Q: The target is a DUF1349 domain-containing protein from Spirochaetota.

Target sequence: MKRIQLKEFTFLVPPADVSRDWRSLVLTTRPLAELPDAPMLCAISGEPFSFEIRLSIPPSGYVGLCAYHIDTVFASVGVNKDSIRVFSTIRGYRSTATYPFSTRQDTLKWNMKWDRKRTMIGFQREEDDSVSWIGTFELPGTTASISFGPCFVSDGEAYQATCEELRFTASG

Starting minibinder: SEEEEPRENYRERIEKLKKSADNIDELLSELEKLFAFMEDNLGVVSDDMNQVYLIRNLSRAAKKRDEDGIREILEAIPV

Here is the predicted structure of the unmutated complex.
């Protein structure tokens, strides 16, 4: 069973600063940075998988998960204290949707599943620990692998973000 | 193999980037064509995502007209 640890993630787009230990990562984001130019921490999987990670909730902008192929084909879901954003680009056609969101938590347990065609992104609900699947994306064609991981968008000043409690399970 | 011809086409397009290294405007034009090809052939492209990262970084260096960055990245892309 293949396991992916936090150390196997690399920055496709680096943050302004990063500090890493054996189980967590703390980073400073970049001001005014939007996908695909915002910081993205990525690993690559050639097998279908389930992925979990705990990410901080930013004061503004968006923090969440991204599934990435190229700059014109990717999908993401992110949150701040006031909203959830679903943002994707397929063959250059961008789609953005935002939804009301409110939480007292400082972090969320994020979830992603990939089955070579469909990507699902969501996070664990406060009330019952089940996953609320926020976005489901189908990319063109069947792919051998996918890049995936946390992303950190800012629409203003840089902020500090955290990643911890990573779990990866190949499901194929 | 159904994927053999697109893989060869992908390699040929990458080699054309290397031949365009001395003319940034030509390199940008070839990169635009390569990204269009990659969008239509994600199955082939996804065989090596690290190469995708290099091509992405090459495009960004070319847009900045960073000659040293272009040279370094092109040297890192396998033939």

A: All structures and outcomes here are computed predictions, and none is a laboratory measurement.

Q: What does G43A/V52I do to the starting binder?

A: The modelled interface improves, and this mutant becomes the incumbent, the design that further edits build on. In the binder's helix 3, Ala43 only grazes target Thr142 and Thr143, much as glycine did. In helix 4, Ile52 keeps valine's light contact with target His69 and Ile70, while binder Leu42 loses target Pro140. These contacts do not explain the gain. Alanine may steady the helix, but neither edit is tested alone.

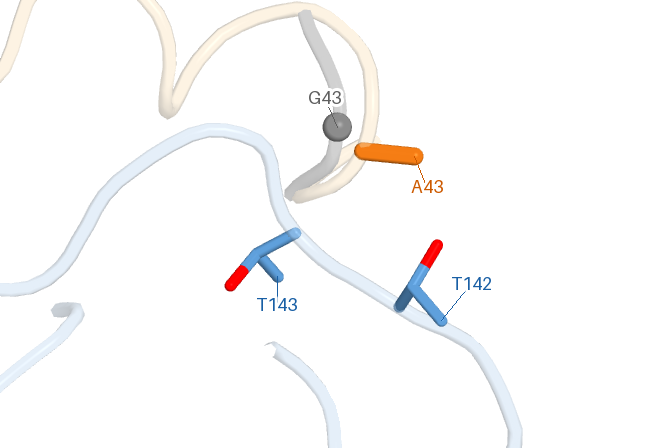
G43A beside target Thr142 and Thr143, with the old side chain gray, the new one orange and target residues blue. The close-ups each come from a single predicted structure, whose polar contacts are dashed; some don't hold up in repeat predictions, and the text doesn't count them.

Q: How does S46T fare?

A: It is predicted to bind far worse and is dropped. Binder Ser46, in helix 3, rests against target Thr143, hydrogen-bonds to the backbone of Ala144 and uses its own backbone to bond with Ser145. Threonine keeps the hydroxyl and adds just a methyl, yet the mutant has no reliable placement on the target. The contacts leave so large an effect unexplained.

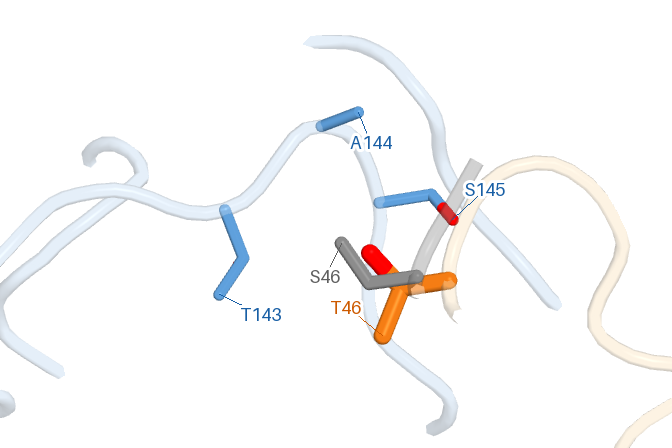
S46T overlaid on the earlier design's pose, with target Thr143, Ala144 and Ser145.

Q: What about Y53L/R60E?

A: Computed binding goes down sharply, with no dependable pose, so the incumbent stays. In the binder's helix 4, Tyr53 lies against target Leu12, Ile44 and Tyr68 and hydrogen-bonds to Ser147, while Arg60 forms a salt bridge with target Asp37. Leucine lacks the ring and hydroxyl, and glutamate would put like charges together. Either could be responsible.

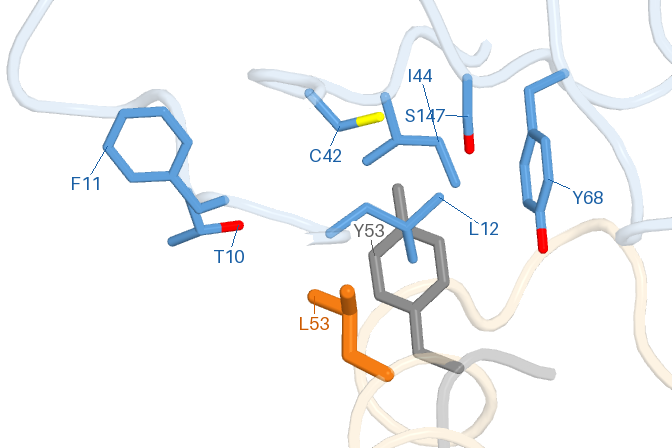
Y53L with target residues including Leu12, Ile44, Tyr68 and Ser147.

Q: What happens with E39A?

A: Predicted affinity decreases greatly, and the edit is not kept. Glu39, in the binder's helix 2, hydrogen-bonds to target Thr72 and leans on Arg91; alanine only brushes that area. The binder shifts, bringing its Ile52 against target Ile44, but its Leu42 leaves target Ile70 and its Ser46 loses the bonds to target Ala144 and Ser145. In this design, the glutamate seems to help hold the pose.

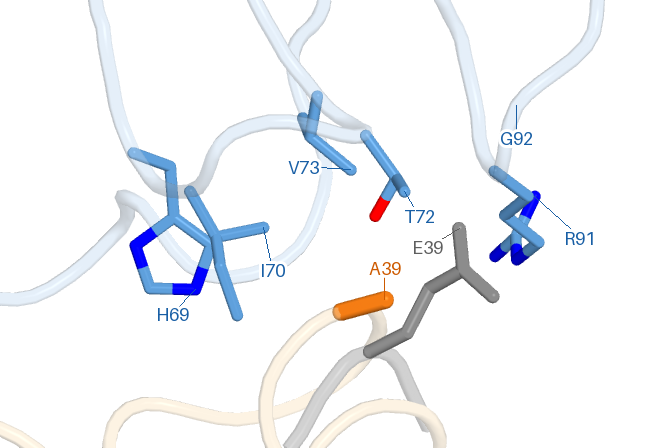
E39A with target residues including Ile70, Thr72, Val73 and Arg91.

Q: And N50I?

A: This mutant is a far poorer predicted binder and is set aside. Asn50, in the binder's helix 4, just skims target Ile44, and isoleucine finds no lasting contact. The pose moves: binder Ile52 meets target Ile44, but binder Ser46 loses its hydrogen bonds and binder Met49 parts from target Tyr68. Asparagine's faint contact does not account for this, so its role may be indirect.

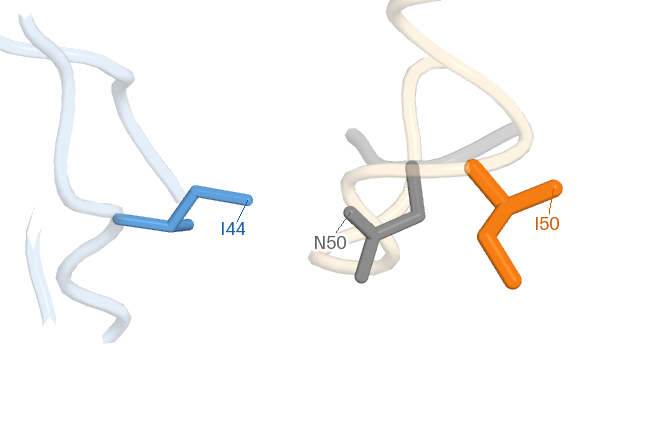
N50I beside target Ile44.

Q: How does M49E compare with the incumbent?

A: The modelled interface deteriorates badly, leaving the incumbent in place. Binder Met49, in helix 4, nestles against target Ile44, Tyr68 and His69, whereas the glutamate mutant has no trustworthy pose. Methionine is flexible and nonpolar, and a charged group probably pays too much to shed water against this largely hydrophobic patch.

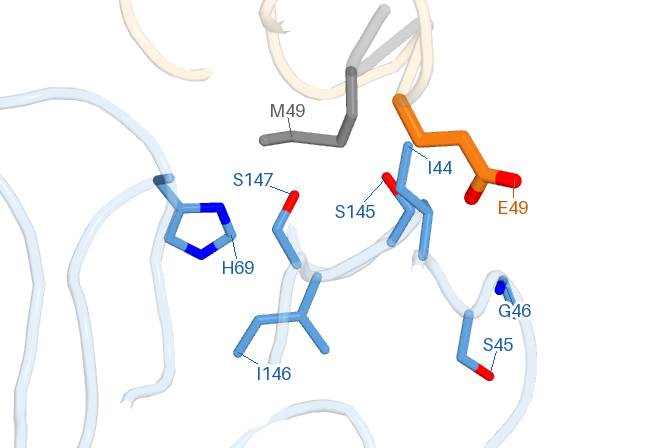
M49E with target residues including Ile44, His69, Ile146 and Ser147.

Q: What is the result of F35Y?

A: Computed binding goes up, and Tyr35 joins Ala43 and Ile52 in the incumbent. This binder position in helix 2 rests on target Ile70 with either side chain. Tyrosine preserves the aromatic ring and adds a hydroxyl, which may suit a partly exposed spot, but no new hydrogen bond appears to explain the gain.

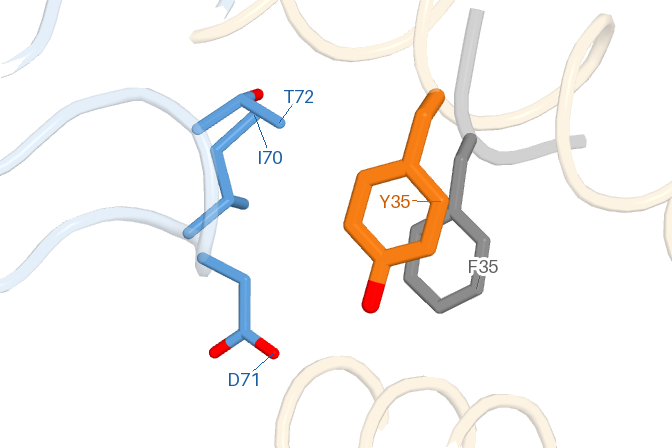
F35Y beside target Ile70, Asp71 and Thr72.

Q: What comes of E39Y/Y53L/R56T?

A: It is predicted to bind much worse, and none of the edits is retained. No convincing pose emerges. The edits remove binder Glu39, which bonds to target Thr72, and the ring and hydroxyl of binder Tyr53. They also replace binder Arg56 in helix 4, which lies against target Leu12, hydrogen-bonds to the Pro36 backbone and forms a salt bridge with Asp71. Threonine has neither that reach nor that charge, though the loss cannot be assigned to one edit.

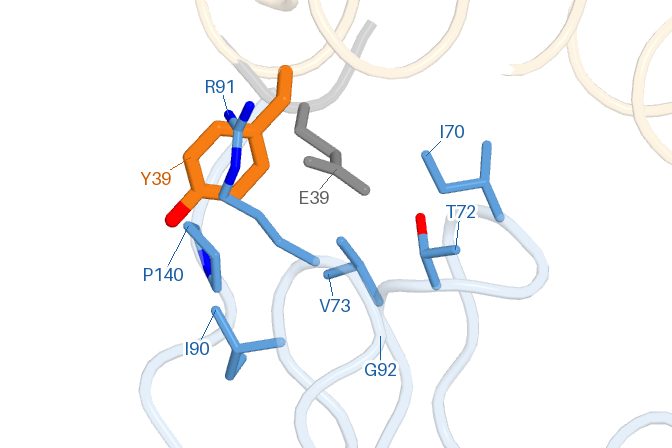
E39Y with target residues including Ile70, Thr72, Val73 and Arg91.

Q: What does E39A do now that the binder carries Tyr35?

A: Predicted affinity is about the same, and the incumbent keeps Glu39. Alanine again gives up the hydrogen bond to target Thr72, and only grazes Ile70, Thr72, Val73 and Arg91. This time the rest of the interface holds. F35Y is the sole difference from the earlier E39A mutant, which suggests that Tyr35 makes the binder less dependent on the glutamate.

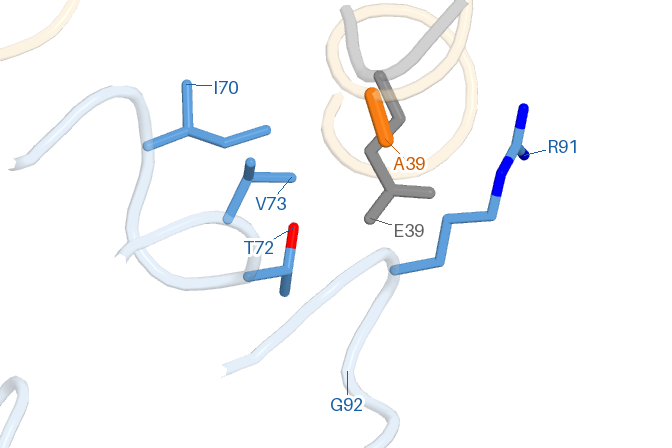
E39A with target Ile70, Thr72, Val73, Arg91 and Gly92.

Q: And Y35R?

A: Computed binding goes down steeply, so tyrosine stays. Binder Arg35 lies against target Thr72 instead of Ile70. Binder Ile52 also loses target Ile70, binder Tyr53 no longer sits snugly on target Ser147, and binder Ser46 loses its bond to target Ala144. An aromatic ring probably covers Ile70 better than a flexible, charged chain can.

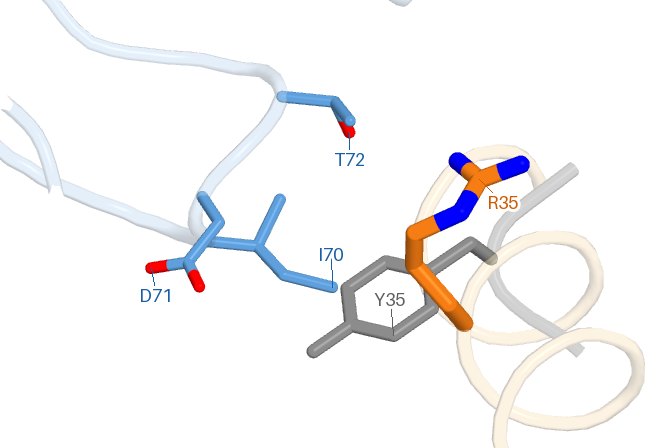
Y35R beside target Ile70, Asp71 and Thr72.

Q: How does E39R/M49L/R60E turn out?

A: The mutant is a much poorer predicted binder and is discarded. Its position on the target is uncertain. Binder Arg39 would bring positive charge near target Arg91, and binder Glu60 negative charge near target Asp37. Binder Leu49 remains hydrophobic, but its branched shape may fit target Ile44, Tyr68 and His69 less well than methionine. These possible causes cannot be separated.

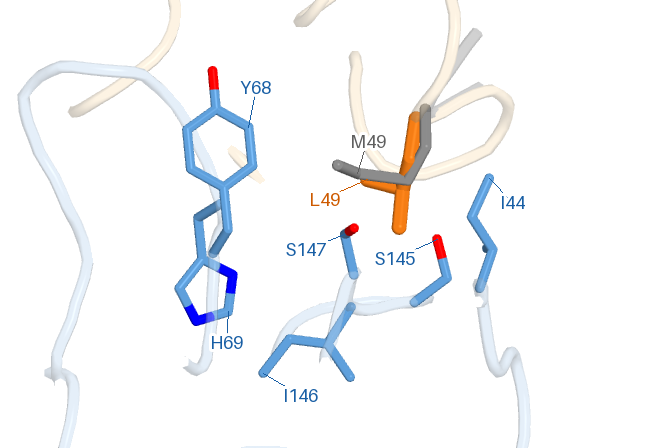
M49L overlaid on the earlier design's pose, with target residues including Ile44, Tyr68 and His69.

Q: What about R56H?

A: The modelled interface deteriorates greatly, and Arg56 remains. Binder His56 touches target Leu12, Val13 and Pro36 and hydrogen-bonds to Asp71, but the salt bridge and the bond to the Pro36 backbone are gone. Binder Tyr35 and Tyr53 gain bonds to target Asp71 and Thr10, respectively. However, binder Met49 loses target Tyr68 and His69, and binder Ser46 loses its bond to target Ala144. The new contacts apparently cannot make up for arginine's length and charge.

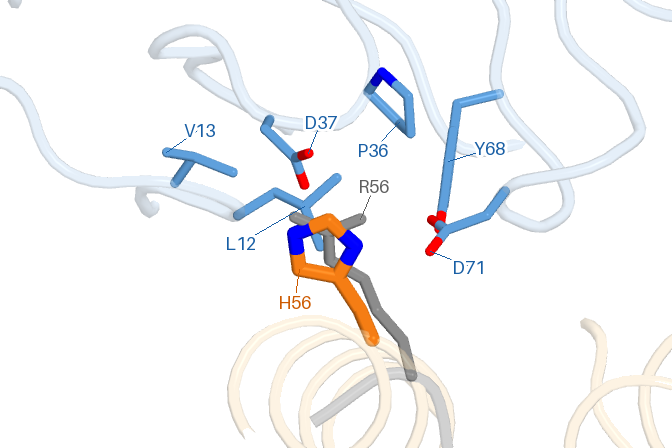
R56H with target residues including Leu12, Val13, Pro36 and Asp71.

Q: What does L42M do?

A: Predicted affinity decreases markedly, and the incumbent is unchanged. Leu42, in the binder's helix 3, sits against target Ile70 and Val73; with methionine, no credible pose is found. Since both are hydrophobic, shape is the likelier issue, with leucine's compact fork perhaps fitting better than a longer, floppier chain.

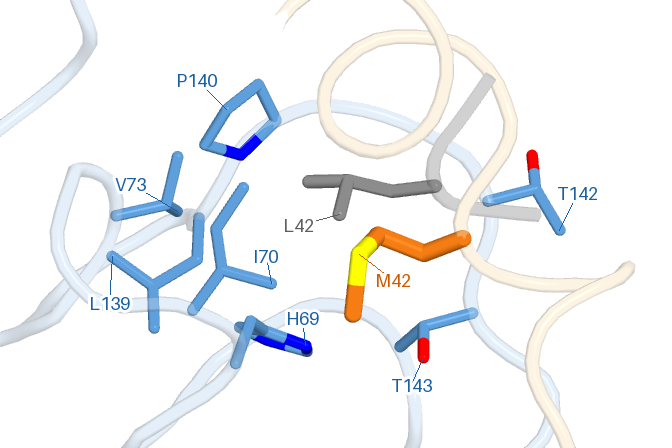
L42M with target residues including Ile70, Val73, Pro140 and Thr143.

Q: How does A43F/M49K fare?

A: It is predicted to bind far worse, so neither edit carries forward. Binder Phe43, despite its size, still only skims target Thr142 and Thr143. Binder Lys49 keeps target Ile44, adds Ile146 and hydrogen-bonds to His69, but loses Tyr68. Binder Leu42 and Ser46 settle against target Pro140 and Ala144, while binder Ile52 and Tyr53 lose target Ile70 and Ile44. Charge at position 49 is a plausible cause, as with M49E, but Phe43 may contribute.

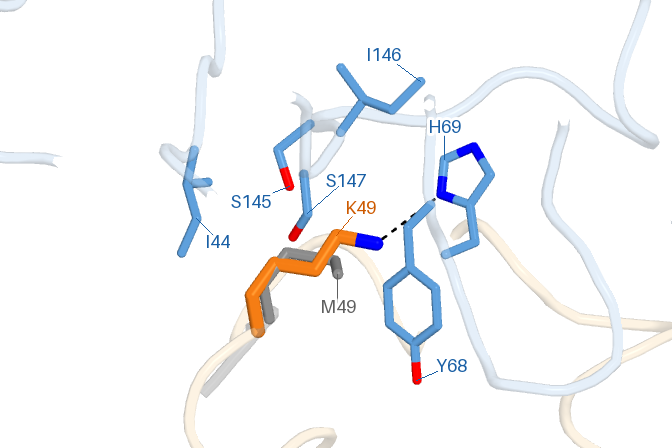
M49K with target residues including Ile44, Tyr68, His69 and Ile146.

Q: And A43I/Y53F/R56L?

A: Computed binding goes down a long way, and the mutant is dropped. It has no reliable pose. Binder Phe53 keeps the ring but cannot hydrogen-bond to target Ser147, and binder Leu56 cannot pair with target Asp71. Isoleucine adds bulk at binder position 43, where alanine scarcely meets the target. The lost polar contacts may matter, but no edit is isolated.

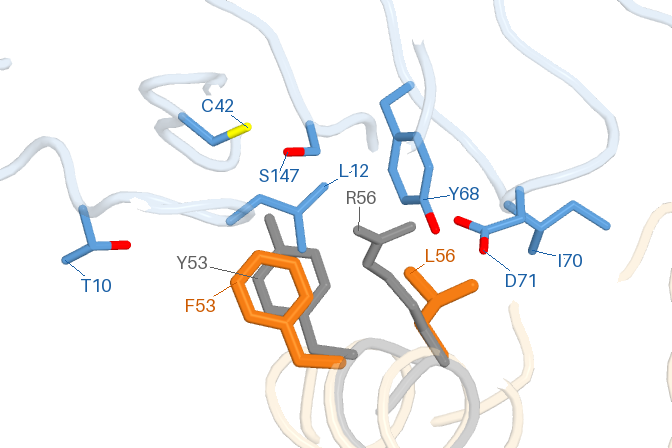
Y53F and R56L overlaid on the earlier design's pose, with target residues including Leu12, Tyr68, Asp71 and Ser147.

Q: What happens with S46T/D47K/A76K?

A: Predicted affinity increases, and all three edits enter the incumbent. Binder Thr46 keeps serine's contact with target Thr143 and its bonds to Ala144 and Ser145, and now also rests on His69. Next door, binder Lys47 lies against target Ala144, which aspartate only brushed. Position 76, in the binder's helix 5, has no steady target contact before or after.

S46T alone is a far poorer predicted binder in the earlier design, so threonine's effect seems to depend on its setting. The lysines or Tyr35 could make the difference, and no single edit can take the credit.

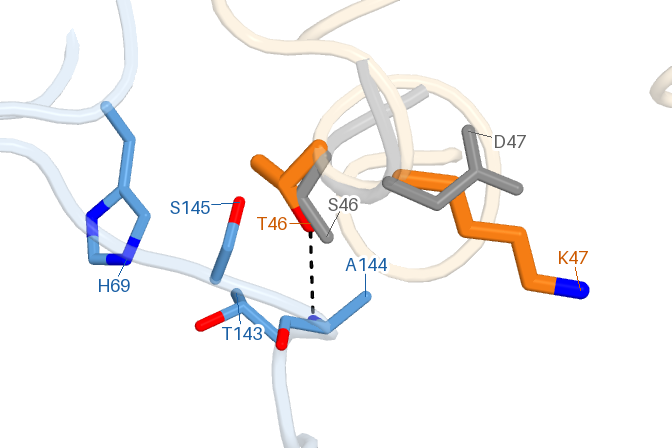
S46T and D47K with target His69, Thr143, Ala144 and Ser145.

Q: What is the outcome of E39N/L42I/A43H?

A: The modelled interface deteriorates severely, and the incumbent stands. No dependable pose remains. Asparagine shortens and neutralizes binder Glu39 beside target Thr72 and Arg91. Isoleucine moves the branch of binder Leu42, which fits against target Ile70, Val73 and Thr143, and histidine enlarges binder position 43. Given L42M, the change at 42 is a reasonable suspect, but the others may share the blame.

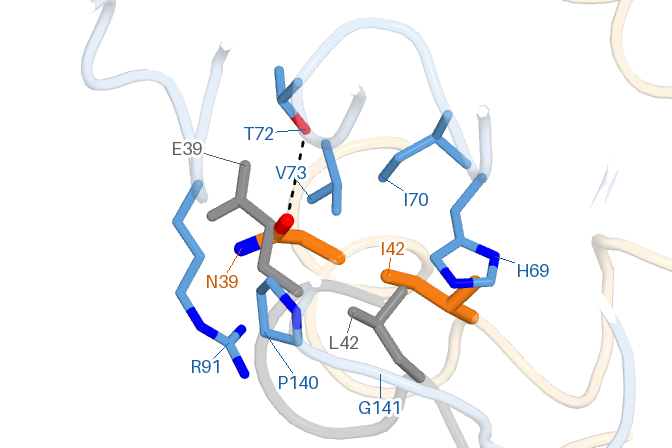
L42I and E39N with target residues including Ile70, Thr72, Val73 and Arg91.

Q: How does N50F/I52V compare?

A: It is a poorer predicted binder and is not adopted. Binder Phe50 sits against target Ile44, which asparagine only skimmed, and binder Val52 still contacts target Ile70, as isoleucine did. The contacts do not explain the decline. The smaller valine may cover Ile70 less fully, or, as N50I suggests, position 50 may be ill suited to a hydrophobic side chain.

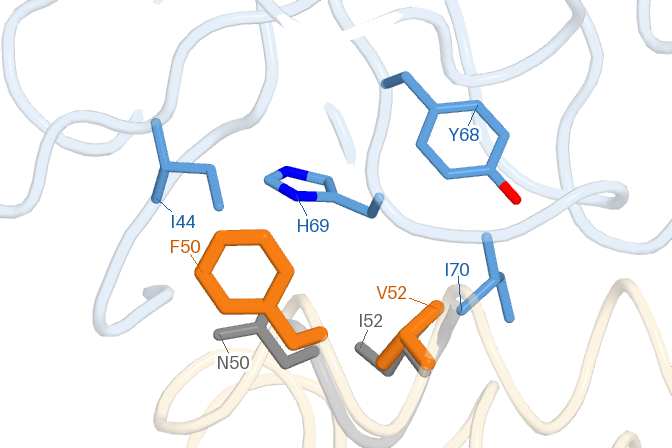
I52V and N50F with target Ile44, Tyr68, His69 and Ile70.

Q: Which design is best overall?

A: The incumbent, F35Y/G43A/S46T/D47K/V52I/A76K, has a confidently modelled interface and is predicted to bind far better than the starting design.

Final sequence: SEEEEPRENYRERIEKLKKSADNIDELLSELEKLYAFMEDNLAVVTKDMNQIYLIRNLSRAAKKRDEDGIREILEKIPV

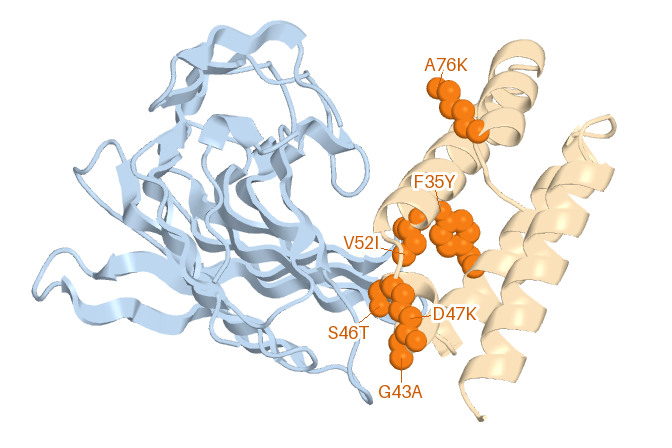
The whole final complex, with the target pale blue, the binder pale orange and side chains that differ from the start as orange spheres.

Q: What does this target want from a binder?

A: The predictions favor closely fitted nonpolar side chains flanked by specific polar contacts. Target Ile70 is covered by binder Tyr35, Met38, Leu42 and Ile52, with tyrosine preferred at 35 and leucine at 42. Binder Met49 and Tyr53 cover target Ile44 and Tyr68, and the tyrosine's hydroxyl reaches target Ser147.

Around this core, the predictions favor long, positive side chains at binder positions 56 and 60, where arginines meet target Asp37 and Asp71. Binder Glu39 and Asp40 face target Arg91, although alanine is tolerated at 39 alongside Tyr35. A small hydroxyl side chain at binder position 46 engages the target's Thr143 to Ser145 loop, with threonine favored only in the design that also carries Tyr35, Lys47 and Lys76.

On the binder, the predictions argue against charge at 35 or 49, methionine at 42, isoleucine at 50 and histidine at 56. Bulk at 43, replacement of Tyr53 and charge reversal at 39 or 60 also look unfavorable, but that evidence comes only from mutants with several edits.